The target is a bacterial HTH arsR-type domain-containing protein: MRDYSNMEANVEQAVELLKAMGNQHRLMILCVLQEEELSVSQLNERFPIPQSSLSQHLAWLRRAGFVKTRREAQTIYYRLDNDAVIDIIAMLHKHYCAD

Starting antibody Fv, with heavy (HC) and light (LC) chains each numbered sequentially: VH: DVQLQESGPSLVKPSQTLSLTCSVTGDSVSSNFWSWIRKFPGNRLEYMGFVNLLGNTFYNPSLKSRISITRDTSKNQYYLDLNSVTTEDTATYYCANIDDLYWGQGTLVTVSA VL: DIVLTQSPATLSVTPGNSVSLSCRASQSIEKALHWYQQKSHESPRLLIKYADERESGIPSRFSGSGSGTDFTLSINSVETEDFGMYFCQQVATLPETFGGGTKLEIK

Here is the predicted structure of the unmutated complex.
Amino acid sequence: MRDYSNMEANVEQAVELLKAMGNQHRLMILCVLQEEELSVSQLNERFPIPQSSLSQHLAWLRRAGFVKTRREAQTIYYRLDNDAVIDIIAMLHKHYCAD
Amino acid sequence: DVQLQESGPSLVKPSQTLSLTCSVTGDSVSSNFWSWIRKFPGNRLEYMGFVNLLGNTFYNPSLKSRISITRDTSKNQYYLDLNSVTTEDTATYYCANIDDLYWGQGTLVTVSA
Amino acid sequence: DIVLTQSPATLSVTPGNSVSLSCRASQSIEKALHWYQQKSHESPRLLIKYADERESGIPSRFSGSGSGTDFTLSINSVETEDFGMYFCQQVATLPETFGGGTKLEIK
């Protein structure tokens, strides 16, 4: 019989990851970032919500460790971070975004 | 509604560890981000760090070797440990979730021999 | 780290008059700037998020503007309850940083 205490800790982390990804705007941002590193302005061209709302989602994703930033001159670029997030987004992109 | 409350000592001696508790009600510690922020005499604010919903932490590089932020999901609390304090660590310490606009009332910690 | 410089350090005003508070960033933070009010013995209170978005429940006499490195908090017709400290905060990059504050006091 498996040690359920270790399995429970791992499952709890997986559940929290999935809950965190279960926001429509944040999930769409992650899908767009799969292909390339983008700034807020570039994301806003592809995802037309108020730019302050987009920035708030990006700050949230950065704190969750799902994206990371790089500064180039006066611009901040975002890219996917976290191997589990990258793998999940790749799978979802294959099934829902490939067309 | 969400409430945050700091607790811990108001006086700590130099070289000791400053340890604070934030008790959270109205939200789960495991489903959000939780920060420690301090305000020095003279009104300077410093963002110390956070623990995220996955249990991962970010620490301000100015504090990285001295700071630890942990949580206990069963007690719905999160903690600050600041090692090797000096008188320069005297400040009002706040627990906070800035994204959802929750701040504790703050607790003054004095570091003095 | 991104340095936020607030000016003036102290601003004296007669109630009923309007004021503007400045926050300048050492690097572009686009619109990722928040404004807080803090009165004596209270926790900071968010007024404006993302440079110009007033938080729910904040009086309309407060407004924010700016982008890049130069930001302004405006208070039209200052009321006696508005006196206290005002801080800006950048949320573009970690560590998030605060300005040194502007004290708004009665003239």

All structures and binding outcomes here are computational predictions, not measurements.

## Candidate 1

Change: HC Phe33→Trp/LC Ser28→Thr. Predicted hold on the target: far looser. In the template (the best design so far), HC Phe33 rests against target Trp60, Arg63 and Ala64, while LC Ser28 hydrogen-bonds to target Arg71 and Gln74. Added bulk may crowd either site, but the mutant cannot be placed reliably enough to tell.

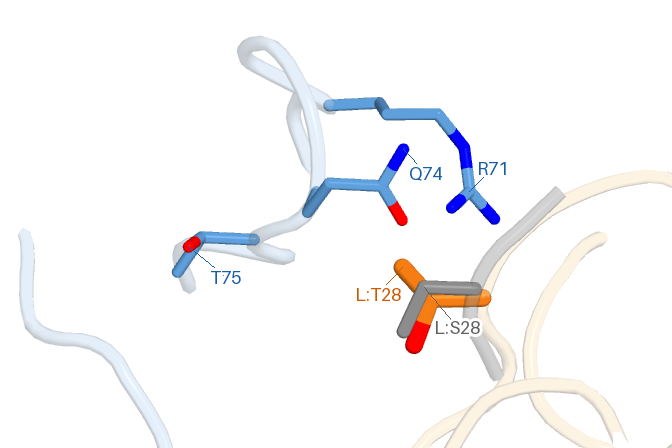
LC Ser28→Thr, with the old side chain gray, the new one orange, and target Arg71, Gln74 and Thr75 blue. Throughout, dashed lines are the polar contacts of just the one model drawn; the text follows the consensus of the predictions, so the two can differ.

## Candidate 2

Our model suggests that HC Phe33→Thr/LC Lys49→Pro hardly affects recognition of the target. HC Thr33 keeps only the contact with target Arg63, and LC Pro49 gives up a glancing one with target Gln56. New HC contacts with target Gln13 and Glu16 may compensate. The template stays.

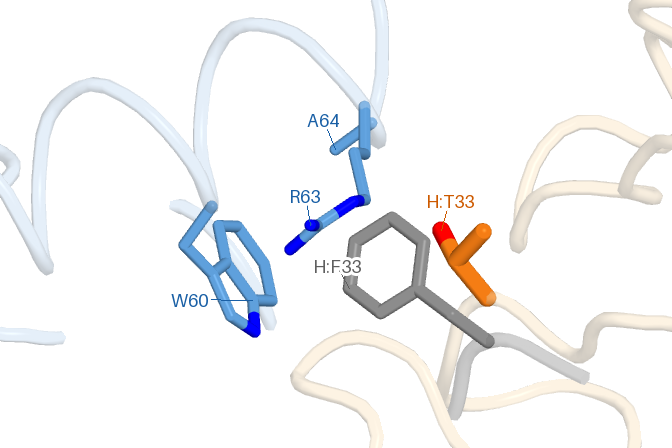
HC Phe33→Thr beside target Trp60, Arg63 and Ala64.

## Candidate 3

As far as predicted binding goes, HC Asp99→Tyr/LC Tyr50→Leu is highly detrimental. It removes the HC acid that pairs with target Arg63 and the LC ring that lies along target Ser52, Ser55 and Gln56. No trustworthy complex emerges, and either loss could be responsible.

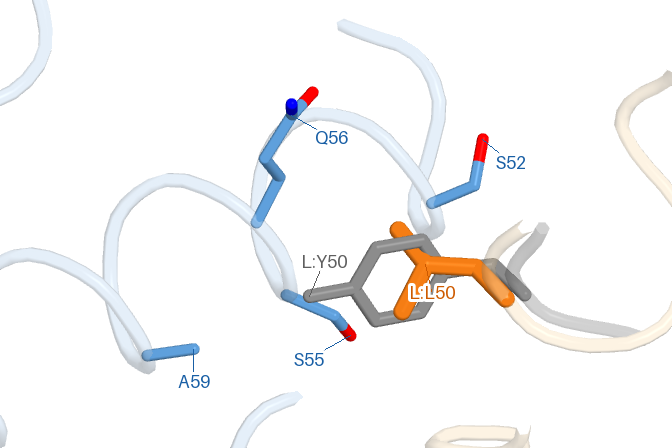
LC Tyr50→Leu beside target Ser52, Ser55, Gln56 and Ala59.

## Candidate 4

Change: LC Tyr50→Glu/LC Glu96→Tyr. Expected hold on the target: much looser. Along with the LC Tyr50 ring go the salt bridges from LC Glu96 to target Arg62 and Arg63. Losing an acid shared by two arginines is plausibly costly, though the mutant's binding mode is uncertain.

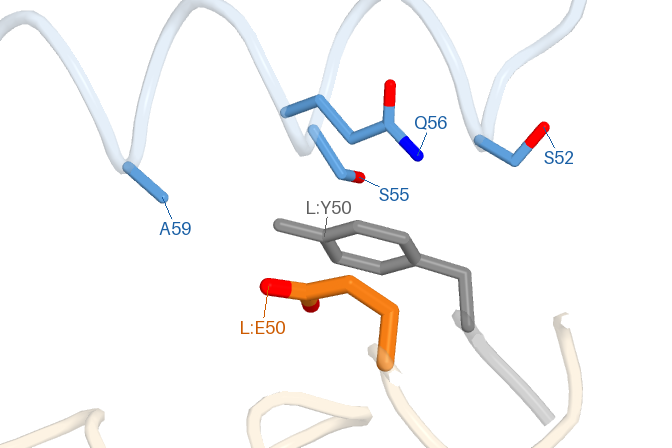
LC Tyr50→Glu beside target Ser52, Ser55, Gln56 and Ala59.

## Candidate 5

Our model suggests that HC Phe50→Trp/HC Leu53→His severely hinders recognition. HC Phe50 normally leans on target Arg63, and HC Leu53 covers a hydrophobic patch of target Ala20, Trp60 and Ala64. A larger ring or a polar imidazole may fit poorly here, but there is no dependable structure to check.

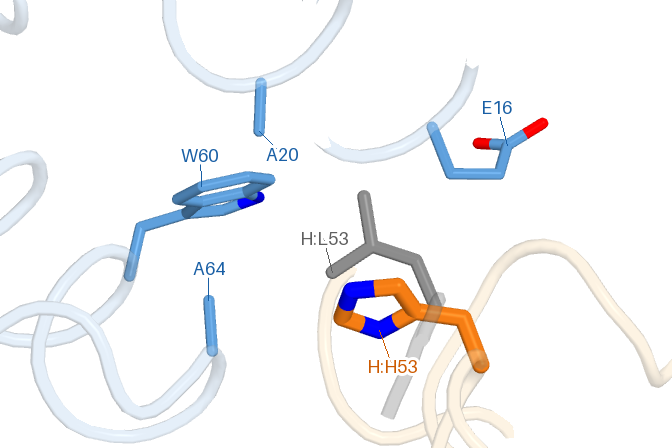
HC Leu53→His near target Glu16, Ala20, Trp60 and Ala64.

## Candidate 6

For predicted binding, LC Tyr50→Leu/LC Glu53→Asn is strongly detrimental, and the complex is again poorly defined. LC Glu53 only grazes target Ser52 in the template, so suspicion falls on LC Leu50, shared with candidate 3. Leucine may suit this polar stretch of target helix badly, although it is never tested alone.

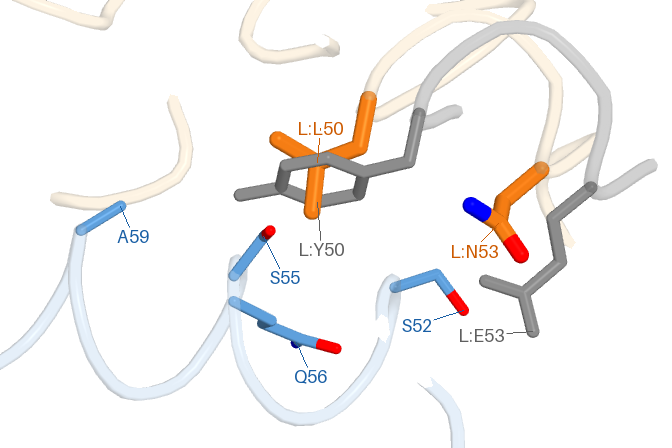
LC Tyr50→Leu/LC Glu53→Asn near target Ser52, Ser55, Gln56 and Ala59.

## Candidate 7

Change: HC Phe33→Ile/LC Lys31→Met. Predicted hold on the target: tighter. HC Ile33 keeps the contacts with target Trp60, Arg63 and Ala64, so this patch does not seem to need an aromatic ring. LC Met31 brushes target Gln51, whereas the lysine had no consistent partner. HC Leu53, Leu54 and Asp99 also gain contacts with target Glu16, Gln13 and Trp60, respectively, perhaps because the heavy chain seats better. Both mutations enter the template.

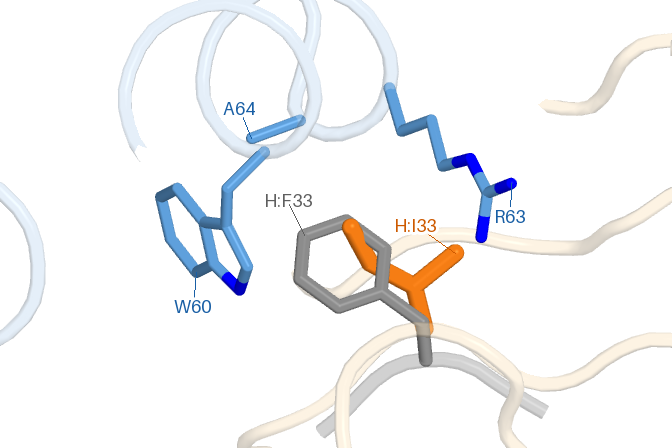
HC Phe33→Ile beside target Trp60, Arg63 and Ala64.

## Candidate 8

Our model suggests that LC Glu30→Asp/LC Leu94→Asp enhances recognition. LC Asp30 stays against target Val40. LC Leu94 simply lay against target Arg62, whereas the aspartate forms a salt bridge with it, a likely contributor to the gain. LC Met31 and Tyr50 also pick up target Ser52 and Ala59, respectively, and LC Thr93 trades a hydrogen bond to target Arg71 for contact with Ile76. Both mutations are carried forward.

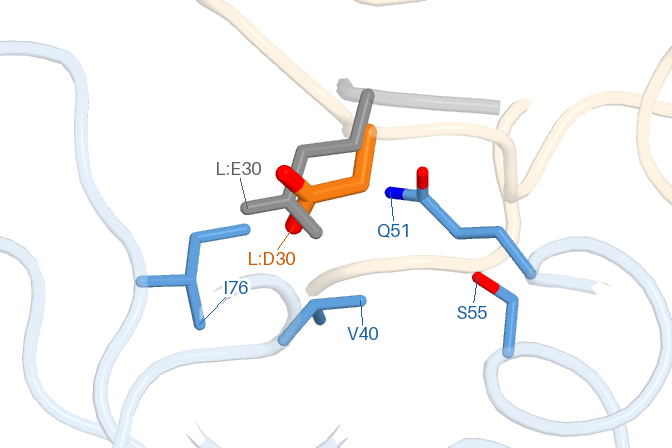
LC Glu30→Asp near target Val40, Gln51, Ser55 and Ile76.

## Candidate 9

As far as computed binding goes, HC Ile98→Thr/LC Tyr50→Glu is about neutral. HC Thr98 still touches target Arg63. LC Glu50 loses target Ala59 but keeps Ser52, Ser55 and Gln56, adding a hydrogen bond to Ser55, while HC Asp99 loses its salt bridge. A polar replacement is thus tolerable at LC 50, which points to LC Glu96→Tyr as the trouble in candidate 4, albeit on a different template. Neither mutation is kept.

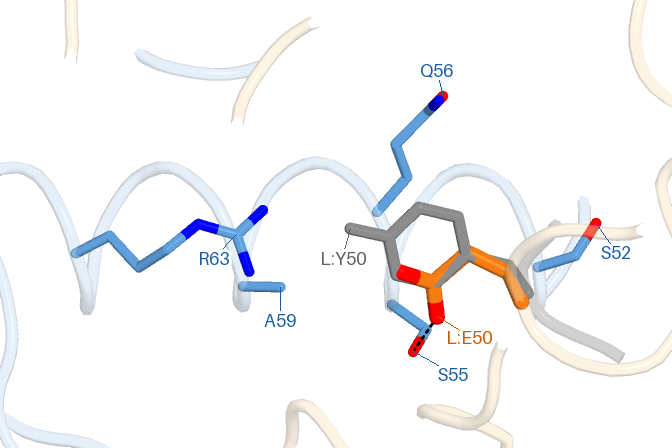
LC Tyr50→Glu near target Ser52, Ser55, Gln56, Ala59 and Arg63.

## Candidate 10

Change: HC Asn52→Trp/HC Asp99→Gln. Modelled hold on the target: far looser. HC Asn52 hydrogen-bonds to the backbone of target Arg63 and Ala64, whereas tryptophan merely sits against Ala64 and Phe66. HC Gln99 touches target Trp60 instead of pairing with Arg63. HC Leu53 also comes off target Trp60 and Ala64, suggesting that its bulky new neighbour displaces the loop.

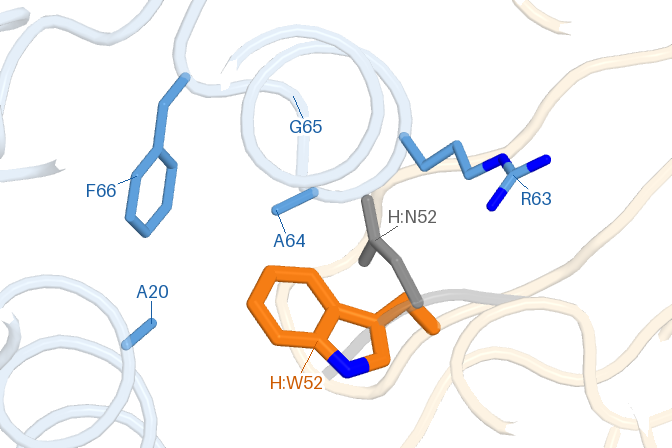
HC Asn52→Trp near target Ala20 and Arg63 through Phe66.

## Candidate 11

Our model suggests that HC Ser30→Ala/HC Ile98→Val leaves recognition essentially unchanged. HC 30 skims target Glu12 and Glu16 either way, and HC Val98 preserves the contact with target Arg63. The HC Asp99 salt bridge again disappears without evident cost, so it may be dispensable. The template stays.

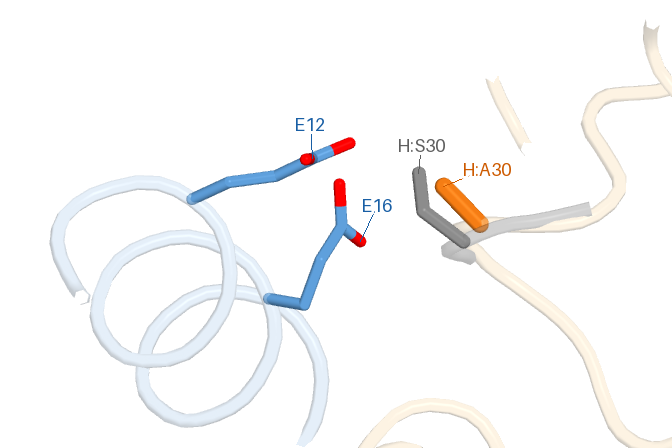
HC Ser30→Ala near target Glu12 and Glu16.

## Candidate 12

For predicted binding, HC Leu54→Asp/LC Asp30→Leu is detrimental. HC Asp54 gives up target Leu17 and scarcely reaches Gln13, and HC Leu53 loses target Ala64. Meanwhile LC Leu30 extends beyond target Val40 to Asn44, Gln51 and Leu54. That broader contact apparently cannot offset putting a charge at a hydrophobic HC site.

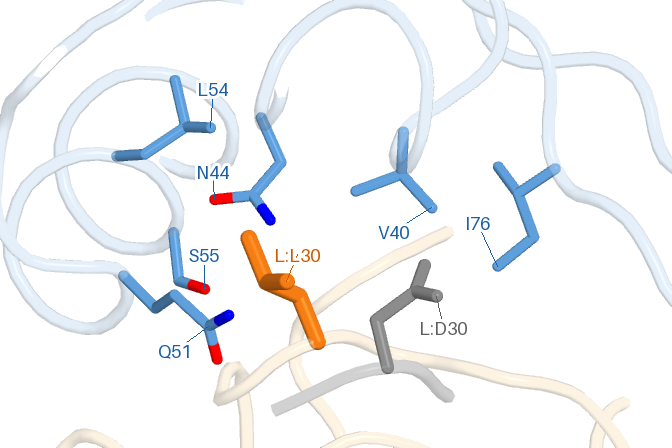
LC Asp30→Leu near target Val40, Asn44, Gln51 and Leu54.

## Candidate 13

Change: LC Glu53→Arg/LC Thr93→Glu. Predicted hold on the target: tighter. LC Glu53 hardly reached target Gln56, but the longer arginine hydrogen-bonds to it and lies against Ser52. LC Glu93 exchanges contact with target Ile76 for a salt bridge to Arg71, so another target arginine has an acidic partner. Either or both could explain the gain, and both join the template.

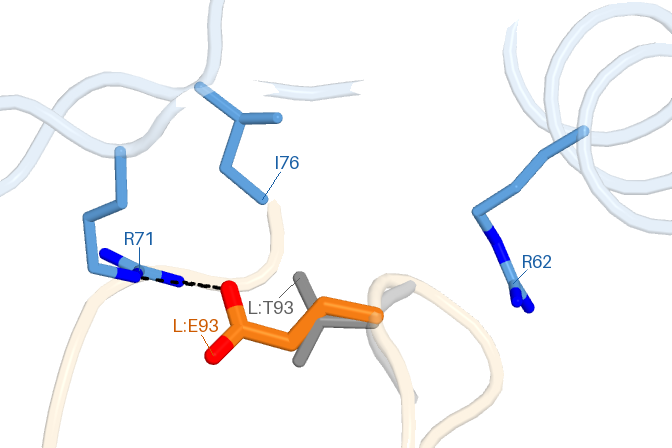
LC Thr93→Glu near target Arg62, Arg71 and Ile76.

## Candidate 14

Our model suggests that LC Ile29→Tyr/LC Arg53→Ala hinders recognition. LC 29 remains on the fringe of target Arg71 and Ile76, while LC Ala53 is too short to keep target Ser52 and Gln56. This fits a useful role for LC Arg53, though the tyrosine could also disturb its own loop.

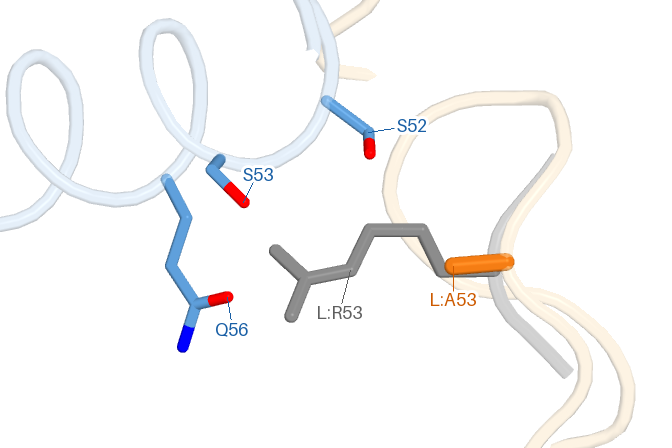
LC Arg53→Ala near target Ser52, Ser53 and Gln56.

## Candidate 15

As far as predicted binding goes, HC Leu54→Ser/LC Glu93→Gln is detrimental. HC Ser54 loses hydrophobic contact with target Leu17 and Phe66, plus a backbone hydrogen bond to Gln13. LC Gln93 reduces the salt bridge with target Arg71 to a hydrogen bond. Both may matter, and the first echoes candidate 12.

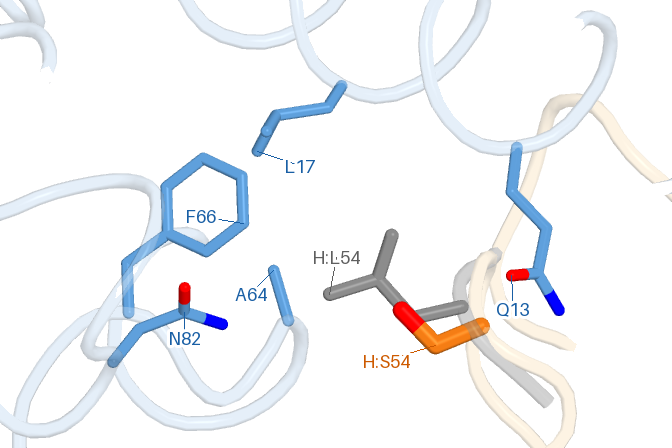
HC Leu54→Ser near target Gln13, Leu17, Ala64 and Phe66.

## Candidate 16

Change: LC Val91→Ile/LC Glu96→Lys. Expected hold on the target: far looser. LC Ile91 retains its backbone hydrogen bond to target Arg62 and adds one to Arg63. LC Lys96, however, forfeits the salt bridges to both arginines and puts a positive charge beside Arg63. This reversal is the likely cause, even though LC Asp94 now pairs with target Arg63.

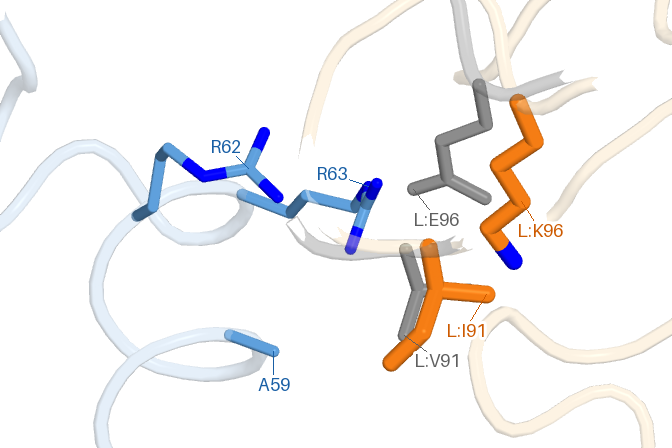
LC Val91→Ile/LC Glu96→Lys near target Ala59, Arg62 and Arg63.

## What the predictions favor

The best design is candidate 13, predicted to bind far better than the start. It carries HC Phe33→Ile and LC Glu30→Asp/Lys31→Met/Glu53→Arg/Thr93→Glu/Leu94→Asp.

Its sequence: VH: DVQLQESGPSLVKPSQTLSLTCSVTGDSVSSNIWSWIRKFPGNRLEYMGFVNLLGNTFYNPSLKSRISITRDTSKNQYYLDLNSVTTEDTATYYCANIDDLYWGQGTLVTVSA VL: DIVLTQSPATLSVTPGNSVSLSCRASQSIDMALHWYQQKSHESPRLLIKYADRRESGIPSRFSGSGSGTDFTLSINSVETEDFGMYFCQQVAEDPETFGGGTKLEIK

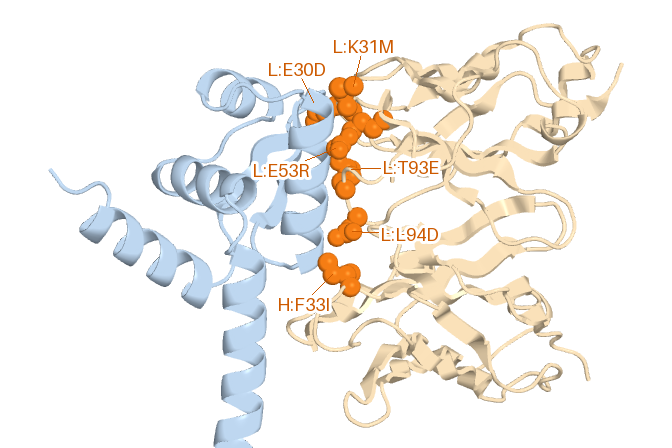
The final complex, with the target pale blue, the binder pale orange and side chains that differ from the start as orange spheres.

Because the mutations come in pairs, preferences at single positions are inferences. Above all, the predictions favor acids facing the target's arginines: LC Glu96 for Arg62 and Arg63, LC Asp94 for Arg62, and LC Glu93 for Arg71. HC Asp99 also pairs with target Arg63, though that bridge appears less important.

They also favor medium-sized aliphatic side chains at HC 33, 53 and 54 over target Leu17, Trp60, Ala64 and Phe66, with a compact HC Asn52 bonding to the target backbone. The polar face around target Ser52, Ser55 and Gln56 suits side chains that can hydrogen-bond, namely tyrosine or glutamate at LC 50 and arginine at LC 53.

The predictions argue against tryptophan at HC 33, 50 or 52, polar replacements at HC 53 or 54, leucine at LC 50, and especially giving up the negative charge at LC 96.